The target was a nuclear transport factor 2 family protein from Ruegeria.

Target sequence: MFEKGATEMLFADALEKASSYAAAWSSNDPAQVAAHFAEDGAARLNSGKAIRGREAIASDYAAPFFRDFPGSSVLLHDFRLSGNHALFTGMLVGPGKRESSPVRLLGWEEWTLDDNGLIQLSLVWFDRDDHARQGGDTFS

Starting minibinder sequence: EEEEDEDDDEREEREFRRAIRRLRRVIREIAGMDYEEFREYMEENMPVVMRLIGIIISSPGDIEAKDRLLDDFYDLYLSLRR

A model of the two together, with the target as the first chain:
Amino acid sequence: MFEKGATEMLFADALEKASSYAAAWSSNDPAQVAAHFAEDGAARLNSGKAIRGREAIASDYAAPFFRDFPGSSVLLHDFRLSGNHALFTGMLVGPGKRESSPVRLLGWEEWTLDDNGLIQLSLVWFDRDDHARQGGDTFS
Amino acid sequence: EEEEDEDDDEREEREFRRAIRRLRRVIREIAGMDYEEFREYMEENMPVVMRLIGIIISSPGDIEAKDRLLDDFYDLYLSLRR
């Protein structure tokens, strides 16, 4: 039996990976987010410079969001997979820095997955004006 | 010929229908692009596209119609990223 693991094995595992990723973003632990990336994986925020490697992804991608929006969670909205490419969309929700206005920020990630199903490249999109309006400081 | 604008429900319905039409237009615009053209387009237009998707997702309207449109957009997006 010849296995085409990328196609068959990713169907059920892909949905679990998307849920695990959202849970990592809800954990407030940057290392959990970074663990979903390949060791040499990268993220680019709004076409910015590549944030390469798990250490940088934790410190320069995940940690700033946790700092800007403490106590937030990410709710999985939609996940799609085609070959080794995926779309993950989630809603960051939380109390915000000021009690007057809860945070709701739509996020988008386009993944290129490696052969082990880890994120080799994530192109991250979020509305910078909306992020700043809701109290985000780090990426404005 | 009297107009009853200023109903919040009617305004939201108009915004939803406009967002649907605009996202369909985006789909048509990018359908013929190669990956690099697509990437440049999205870098310039992602704030608008994100806003359209947000309006569509948030609307209580025709769930089947909006799911089909979002499927079309996401599938095209993935095909162009290859």
């Amino acid at each position: 039996m010849f296995e085409k693991g990328a196609t068959e094995m990713l169907f059920a595992d892909a949905l679990e990976k998307a849920s695990s990723y959202a849970a990592a973003w809800s954990s407030n632990d940057p290392a959990q987010v970074a663990a979903h990336f390949a060791e040499d994986g990268a993220a680019r925020l709004n076409s910015g410079k590549a944030i390469r490697g798990r250490e940088a992804i934790a410190s320069d991608y995940a940690a700033p969001f946790f700092r800007d929006f403490p106590g937030s969670s990410v709710l999985l909205h939609d996940f799609r997979l085609s070959g080794n490419h995926a779309l993950f969309t989630g809603m960051l929700v939380g109390p915000g820095k000021r009690e007057s206005s809860p945070v709701r920020l739509l996020g988008w990630e386009e993944w290129t997955l490696d052969d082990n199903g880890l994120i080799q490249l994530s192109l991250v999109w979020f509305d910078r004006d909306d992020h700043a309006r809701q109290g985000g400081d780090t990426f404005s | 010929e009297e107009e009853e604008d200023e109903d919040d429900d009617e305004r939201e319905e108009r915004e939803f229908r406009r967002a649907i039409r605009r996202l369909r237009r985006v789909i048509r615009e990018i359908a013929g692009m190669d990956y690099e053209e697509f990437r440049e387009y999205m870098e310039e237009n992602m704030p608008v596209v994100m806003r359209l998707i947000g309006i569509i997702i948030s609307s209580p309207g025709d769930i089947e119609a909006k799911d089909r449109l979002l499927d079309d957009f996401y599938d095209l997006y993935l095909s162009l990223r290859r």

Structures and binding outcomes alike came from computed models, so each is a prediction, not a measurement.

The first round brought p.Ser58Asn, which seemed to help predicted binding. Ser58, in the binder's second helix, had no consistent partner, whereas asparagine formed a hydrogen bond with the target's Arg104. Its longer side chain probably reached a donor that serine could not. This variant became the parent sequence.

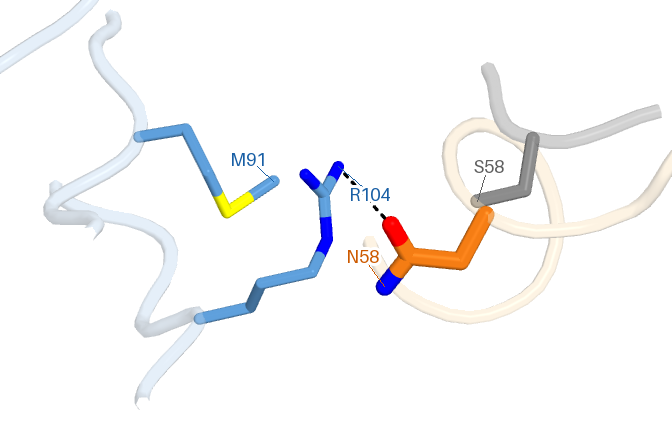
The p.Ser58Asn change, with the old side chain in gray, the new one in orange, and target residues Met91 and Arg104 in blue. In every panel, a dashed line is a polar contact in that particular model; only those that persist from model to model count as bonds in the text.

Binding-wise, the p.Asp75Ala variant of round two was predicted to be about unchanged. Asp75, in the binder's third helix, had formed a salt bridge with the target's Arg80, and alanine offered no lasting contact in its place. That bridge was apparently dispensable, but the change was not carried forward.

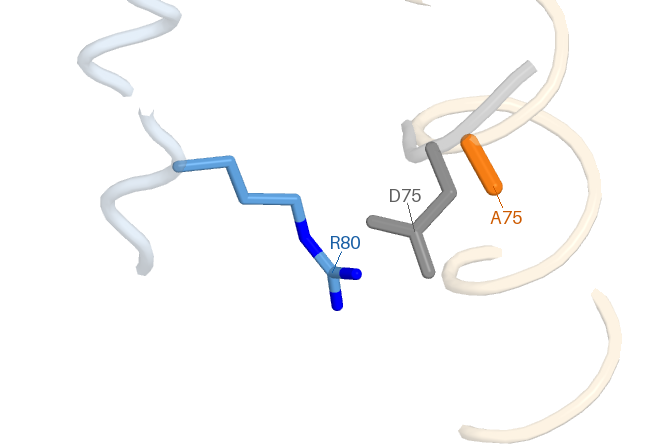
The p.Asp75Ala change beside target residue Arg80.

Relative to the parent sequence, p.Asp75Leu in round three made the modelled interaction weaker. Leucine only grazed the target's Arg80, although the binder's Arg51 gained a salt bridge to the target's Asp129. Since alanine had given up the Arg80 bridge harmlessly, the likelier problem was hydrophobic bulk with little to bury it. Aspartate stayed.

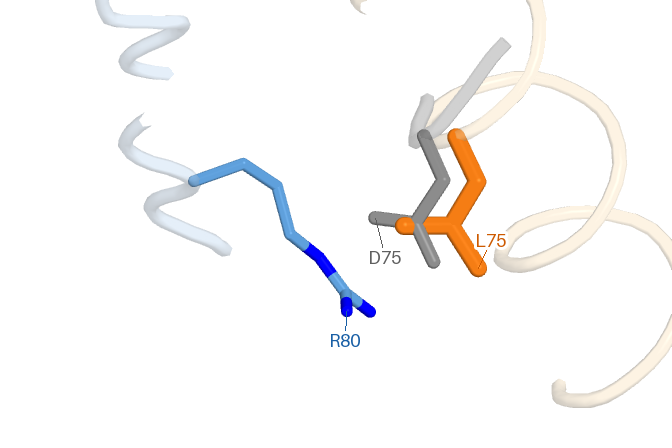
The p.Asp75Leu change with the target's Arg80.

When the binder carried p.Glu43Leu, in round four, its predicted affinity fell sharply. Glu43, in the binder's second helix, had made a hydrogen bond to the target's Ser47, which a leucine side chain cannot do. That loss may have mattered, but the variant could not be placed reliably on the target, so its contacts offered no explanation. It was dropped.

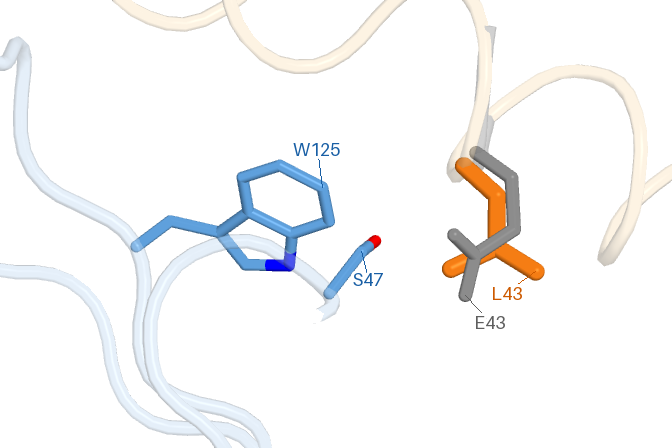
The p.Glu43Leu variant laid onto the earlier design's pose, with target residues Ser47 and Trp125.

Round five brought p.Leu78Arg, which seemed to hurt predicted binding. This third-helix leucine had rested against the target's Arg80, Leu81, Ser82, His85 and Ala86. Arginine kept the His85 contact and hydrogen-bonded to Ser82, but the binder shifted. Its second helix gained contacts, while its Tyr74 left the target's Asp78 and Trp108 and its Asp75 lost the salt bridge. A long, charged side chain probably fitted this patch poorly, and the parent sequence stood.

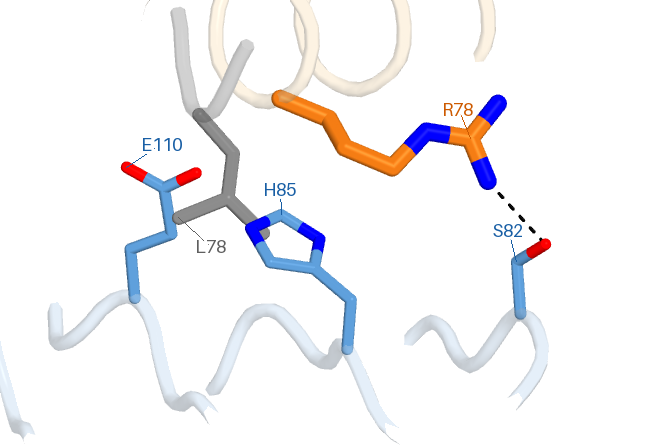
The p.Leu78Arg change, with the old binder laid onto the new pose and target residues Ser82, His85 and Glu110.

In round six, the p.Pro47Tyr/p.Ile57Leu/p.Leu70Gln variant was impaired in computed binding. In the parent sequence, Pro47 had lain against the target's Trp125, Ile57 had met the target's His77 and Leu106, and Leu70 had just brushed that same histidine. No dependable pose emerged for the variant, and no single change could be blamed. None was kept.

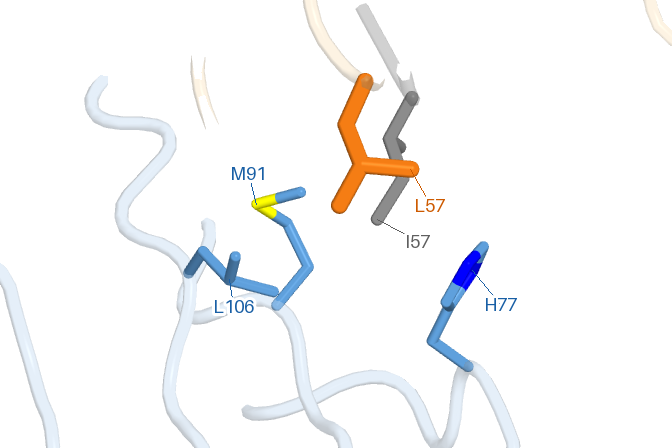
The p.Ile57Leu change among target residues His77, Met91 and Leu106.

Compared with the parent sequence, p.Leu70Ser in round seven weakened the predicted interaction. Leucine, in the binder's third helix, had only skimmed the target's His77, and serine only skimmed the target's Arg80, so the contacts did not explain the loss. Leucine may instead have supported the binder's own fold, and it was retained.

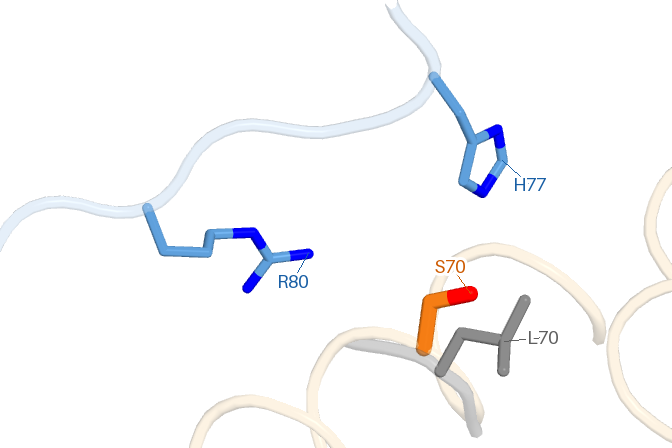
The p.Leu70Ser change with target residues His77 and Arg80.

With p.Pro47Ile, in round eight, the binder's expected affinity rose greatly. Proline had touched the target's Trp125, while isoleucine reached Asp127 as well. The binder's Met50 gained contact with the target's Phe126 and the binder's Arg51 bridged to the target's Asp129, though the binder's Ile57 left the target's Leu106. Isoleucine plausibly offered more nonpolar surface and, unlike proline, a backbone NH to support the second helix. This variant became the parent sequence.

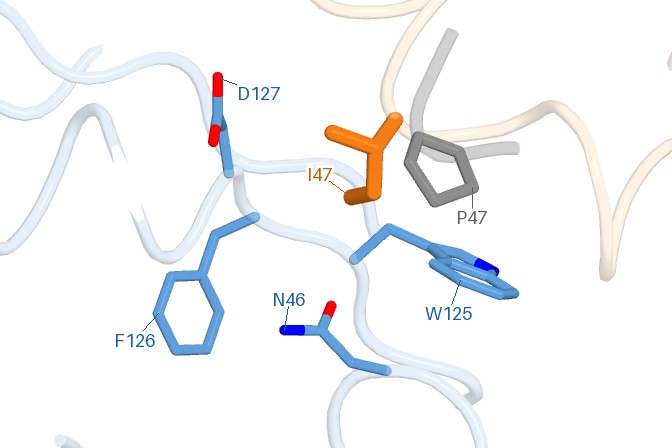
The p.Pro47Ile change with target residues Asn46, Trp125, Phe126 and Asp127.

The ninth round's change, p.Met46Gln, seemed to hurt predicted binding badly. This second-helix methionine had spanned the target's Trp108 and Trp125, but glutamine kept only Trp125. The binder's Tyr74 also lost its hold on the target's His77. Glutamine is about as long as methionine, which suggested that its polar tip was what suited the aromatic rings poorly. Methionine stayed.

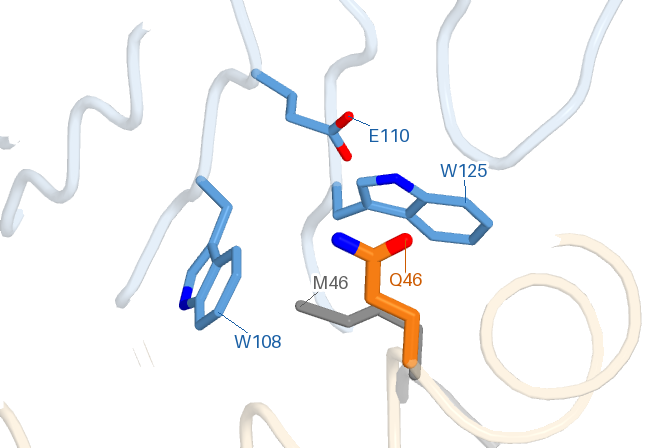
The p.Met46Gln change with target residues Trp108, Glu110 and Trp125.

In terms of modelled binding, the p.Arg51Gln variant of round ten was essentially unchanged. Arginine, in the binder's second helix, had formed salt bridges with the target's Asp127 and Asp129. Glutamine made a hydrogen bond to Asp127 instead, and the binder's Arg39 gained a bridge to the target's Glu110. A neutral polar partner thus appeared adequate, perhaps with some compensation elsewhere. The parent sequence kept its arginine.

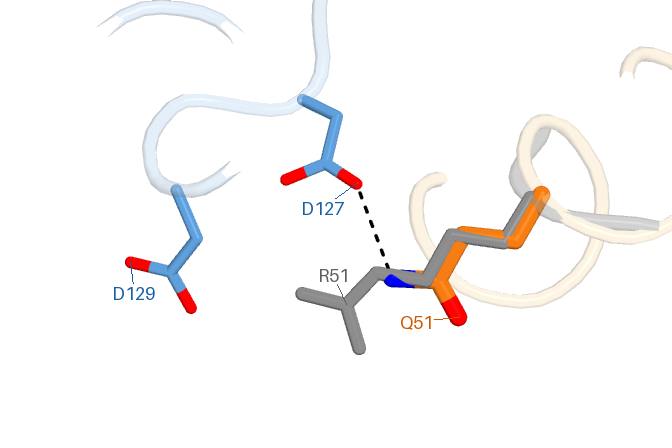
The p.Arg51Gln change beside target residues Asp127 and Asp129.

Against the parent sequence, p.Glu43Met/p.Asp71Asn/p.Leu78Glu in round eleven made the computed interaction far weaker. The binder's Met43 lacked the hydrogen bond to the target's Ser47, and its Asn71 made a hydrogen bond to the target's Arg80 in place of a salt bridge. Its Glu78 hydrogen-bonded to the target's His85 but abandoned the rest of leucine's patch. Earlier rounds cast suspicion on positions 43 and 78, yet the effects could not be separated. All were discarded.

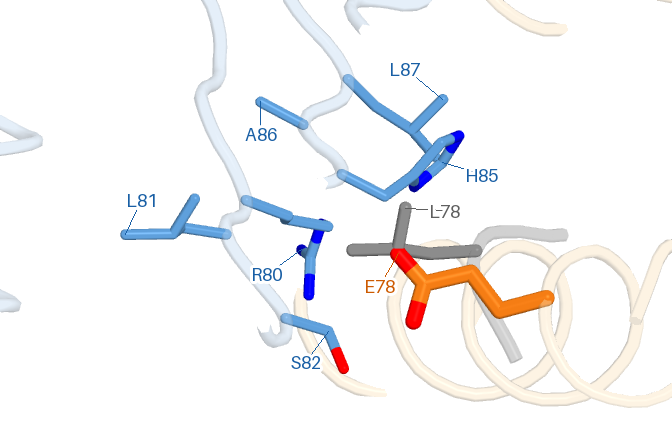
The p.Leu78Glu change with target residues Arg80, Leu81, Ser82, His85, Ala86 and Leu87.

When the binder carried p.Arg51Ser/p.Tyr74Asn, in round twelve, its predicted affinity dropped steeply. Serine lost arginine's salt bridges. Tyr74, in the binder's third helix, had lain across the target's His77, Asp78, Arg80, Leu87 and Trp108. Asparagine hydrogen-bonded to Asp78 and Trp108 and still met Arg80 and Leu87, but lost His77. Removing the broad ring was a plausible cause, although neither change was tested alone. Neither was kept.

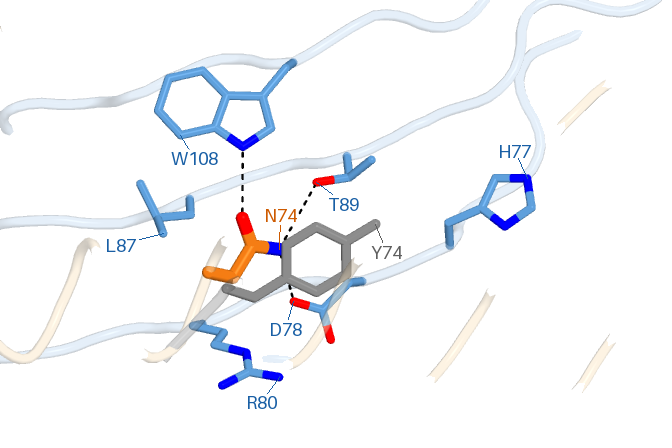
The p.Tyr74Asn change with target residues His77, Asp78, Arg80, Leu87, Thr89 and Trp108.

Round thirteen brought p.Met46Ser/p.Asp75Trp, which seemed to harm modelled binding severely. Serine, like glutamine before it, kept the target's Trp125 but lost Trp108. The new tryptophan gave up the bridge to the target's Arg80 and found no stable partner, while the binder's Tyr74 came away from the target's His77 and Trp108. Either change could have contributed, and the parent sequence stood.

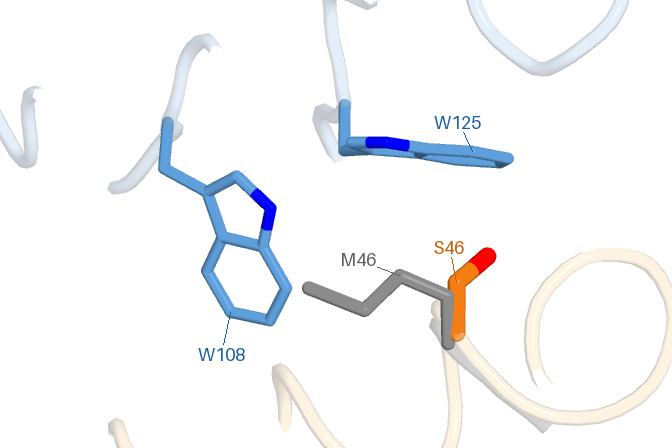
The p.Met46Ser change beside target residues Trp108 and Trp125.

Binding-wise, the p.Glu43Met/p.Gly54Phe variant of round fourteen was predicted to be greatly impaired. Gly54, in the binder's second helix, had hardly met the target's Leu106, whereas phenylalanine lay against both that residue and the target's Met91. However, the binder lost the hydrogen bond from position 43, and its Ile53 and Tyr74 left the target's Leu106 and His77, respectively. The ring may have crowded the interface, or losing the glutamate may have been enough. The pair was dropped.

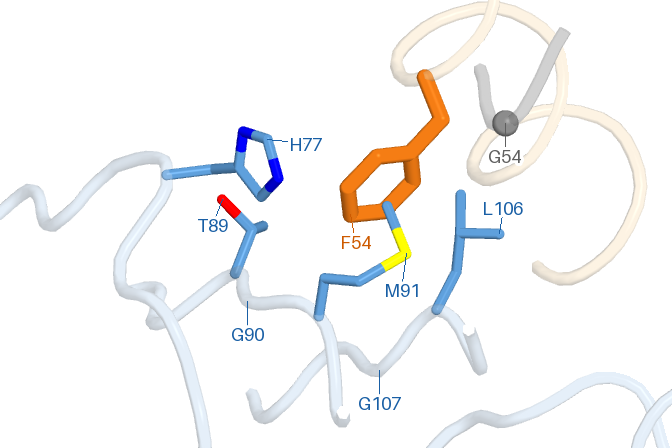
The p.Gly54Phe change with target residues His77, Thr89, Gly90, Met91, Leu106 and Gly107.

Relative to the parent sequence, p.Asp75Tyr in round fifteen made the predicted interaction weaker. Tyrosine surrendered the salt bridge to the target's Arg80 and made no persistent contact of its own. Together with the alanine and leucine results, this suggested that added bulk cost more here than lost charge. Aspartate again stayed.

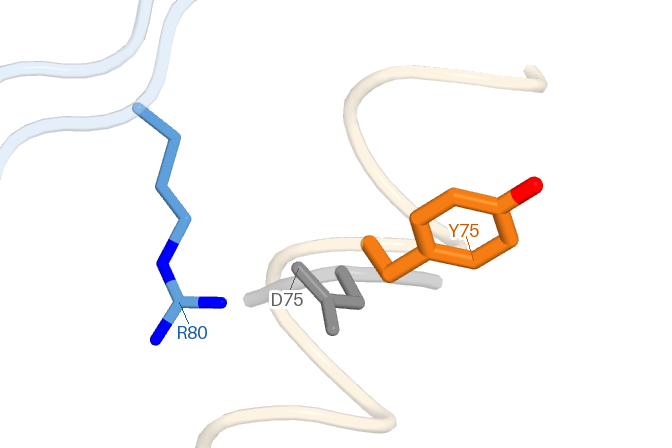
The p.Asp75Tyr change beside the target's Arg80.

With p.Asp71Gly/p.Asp72Glu, in round sixteen, the binder's computed affinity rose. Both changes lay in the third helix. Glycine gave up a salt bridge to the target's Arg80, against which the binder's Asp75 now settled, and position 72 had no regular target contact before or after. The contacts did not clearly explain the gain, and neither change could be credited alone. Both entered the parent sequence.

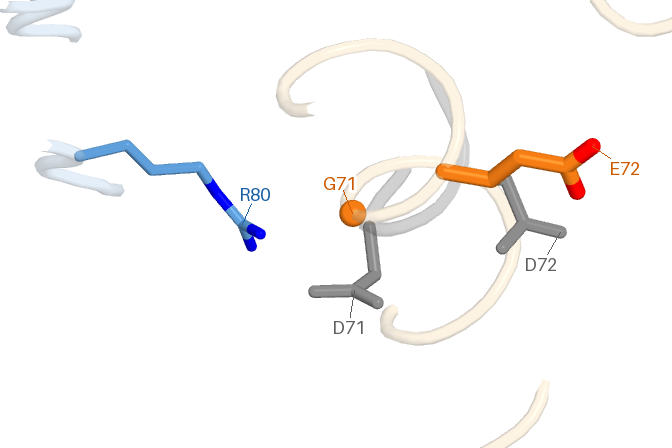
The p.Asp71Gly/p.Asp72Glu changes with target residue Arg80.

Round seventeen brought p.Met46Trp/p.Met50Gln/p.Phe73Met, which seemed to hurt predicted binding greatly. All three original binder residues had leaned on the target's Trp108. The new tryptophan lay instead against the target's Asn46, Trp125, Phe126 and Asp127. Glutamine exchanged most of methionine's nonpolar contacts for hydrogen bonds to the target's backbone, and the binder's Met73 scarcely reached Trp108. Uncovering that ring was a likely cost, though the binder's Glu43 and Tyr74 also lost hydrogen bonds. The set was discarded.

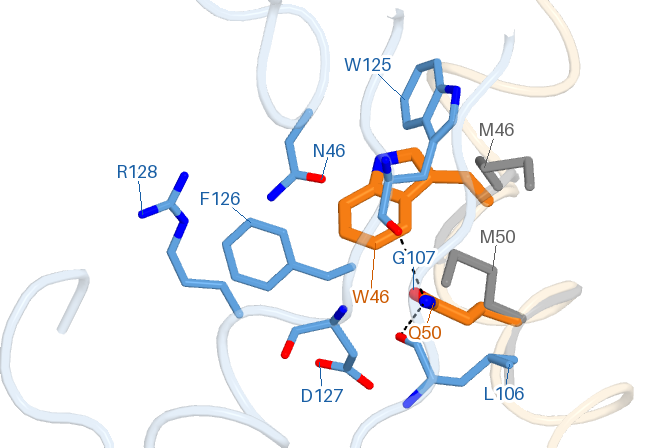
The p.Met46Trp/p.Met50Gln changes with target residues Asn46, Leu106, Gly107, Trp125, Phe126, Asp127 and Arg128.

In round eighteen, the p.Ile63Pro variant was about unchanged in expected binding. Neither side chain engaged the target consistently. The position lay near the start of the binder's third helix, where proline is generally easier to accommodate than in the middle. The parent sequence kept isoleucine.

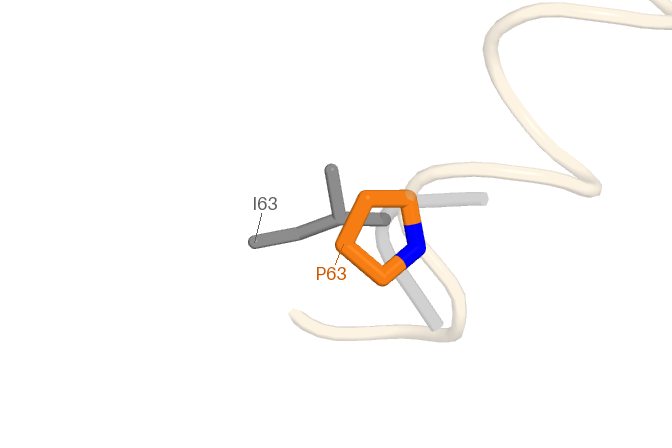
The p.Ile63Pro change, with no target residue close enough to be drawn.

Compared with the parent sequence, p.Leu78Ile/p.Arg81Ile/p.Arg82Gln in round nineteen made the predicted interaction stronger. The binder's Ile78 stayed against the target's Arg80, His85 and Ala86. Its Ile81 lost arginine's salt bridge to the target's Glu110 but touched both that residue and His85, while its terminal Gln82 made only glancing contact. The binder's Tyr77 gained contact with the target's Leu87 and a hydrogen bond to the target's Trp108, and the binder's Ile57 reached the target's Met91. A more nonpolar end may have seated the third helix better, but no change was isolated. All three were kept.

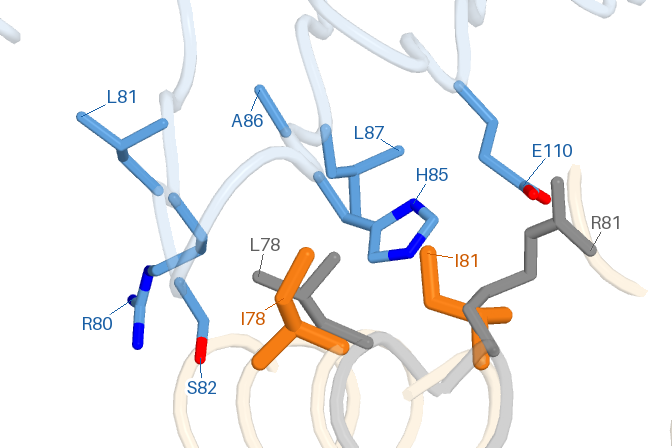
The p.Leu78Ile/p.Arg81Ile changes with target residues Arg80, Leu81, Ser82, His85, Ala86, Leu87 and Glu110.

That variant was the best design overall, predicted to bind far better than the starting sequence and with a confidently modelled interface. It carried p.Pro47Ile/p.Ser58Asn/p.Asp71Gly/p.Asp72Glu/p.Leu78Ile/p.Arg81Ile/p.Arg82Gln.

Final sequence: EEEEDEDDDEREEREFRRAIRRLRRVIREIAGMDYEEFREYMEENMIVVMRLIGIIINSPGDIEAKDRLLGEFYDLYISLIQ

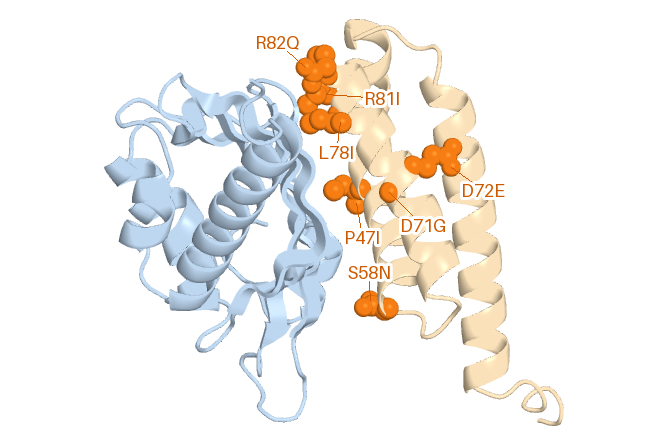
The whole final complex, with the target in pale blue, the binder in pale orange, and the side chains that differ from the start as orange spheres.

The predictions favored a binder whose second and third helices laid nonpolar and aromatic side chains across the target's strands, especially Leu106, Trp108 and Trp125. On the binder's second helix, that meant methionine at 46 and isoleucine at 47, both supported by single changes, alongside Met50, Ile53 and Ile57. On its third helix, it meant the rings of Phe73, Tyr74 and Tyr77, leucine or isoleucine at 78, and isoleucine at 81. Apart from leucine at 78, those further preferences rested on contacts or combined changes.

Around this core, the predictions favored selected polar residues on the binder. Asparagine at 58 reached the target's Arg104, and either arginine or glutamine at 51 served the target's Asp127. Glutamate at 43 was worth keeping, since every variant without it fared far worse, although in the final model it lay against the target's Trp125 without its earlier hydrogen bond. The salt bridges from binder positions 51, 71, 75 and 81 each appeared expendable in at least one setting.

The predictions disfavored proline at binder position 47, polar replacements at 46, charge at 78, bulk at 75 and serine at 70. Less certainly, they also argued against giving up Met50 or Tyr74. Across these rounds, variants that traded broad nonpolar contact in the core for new hydrogen bonds were consistently predicted to bind more weakly.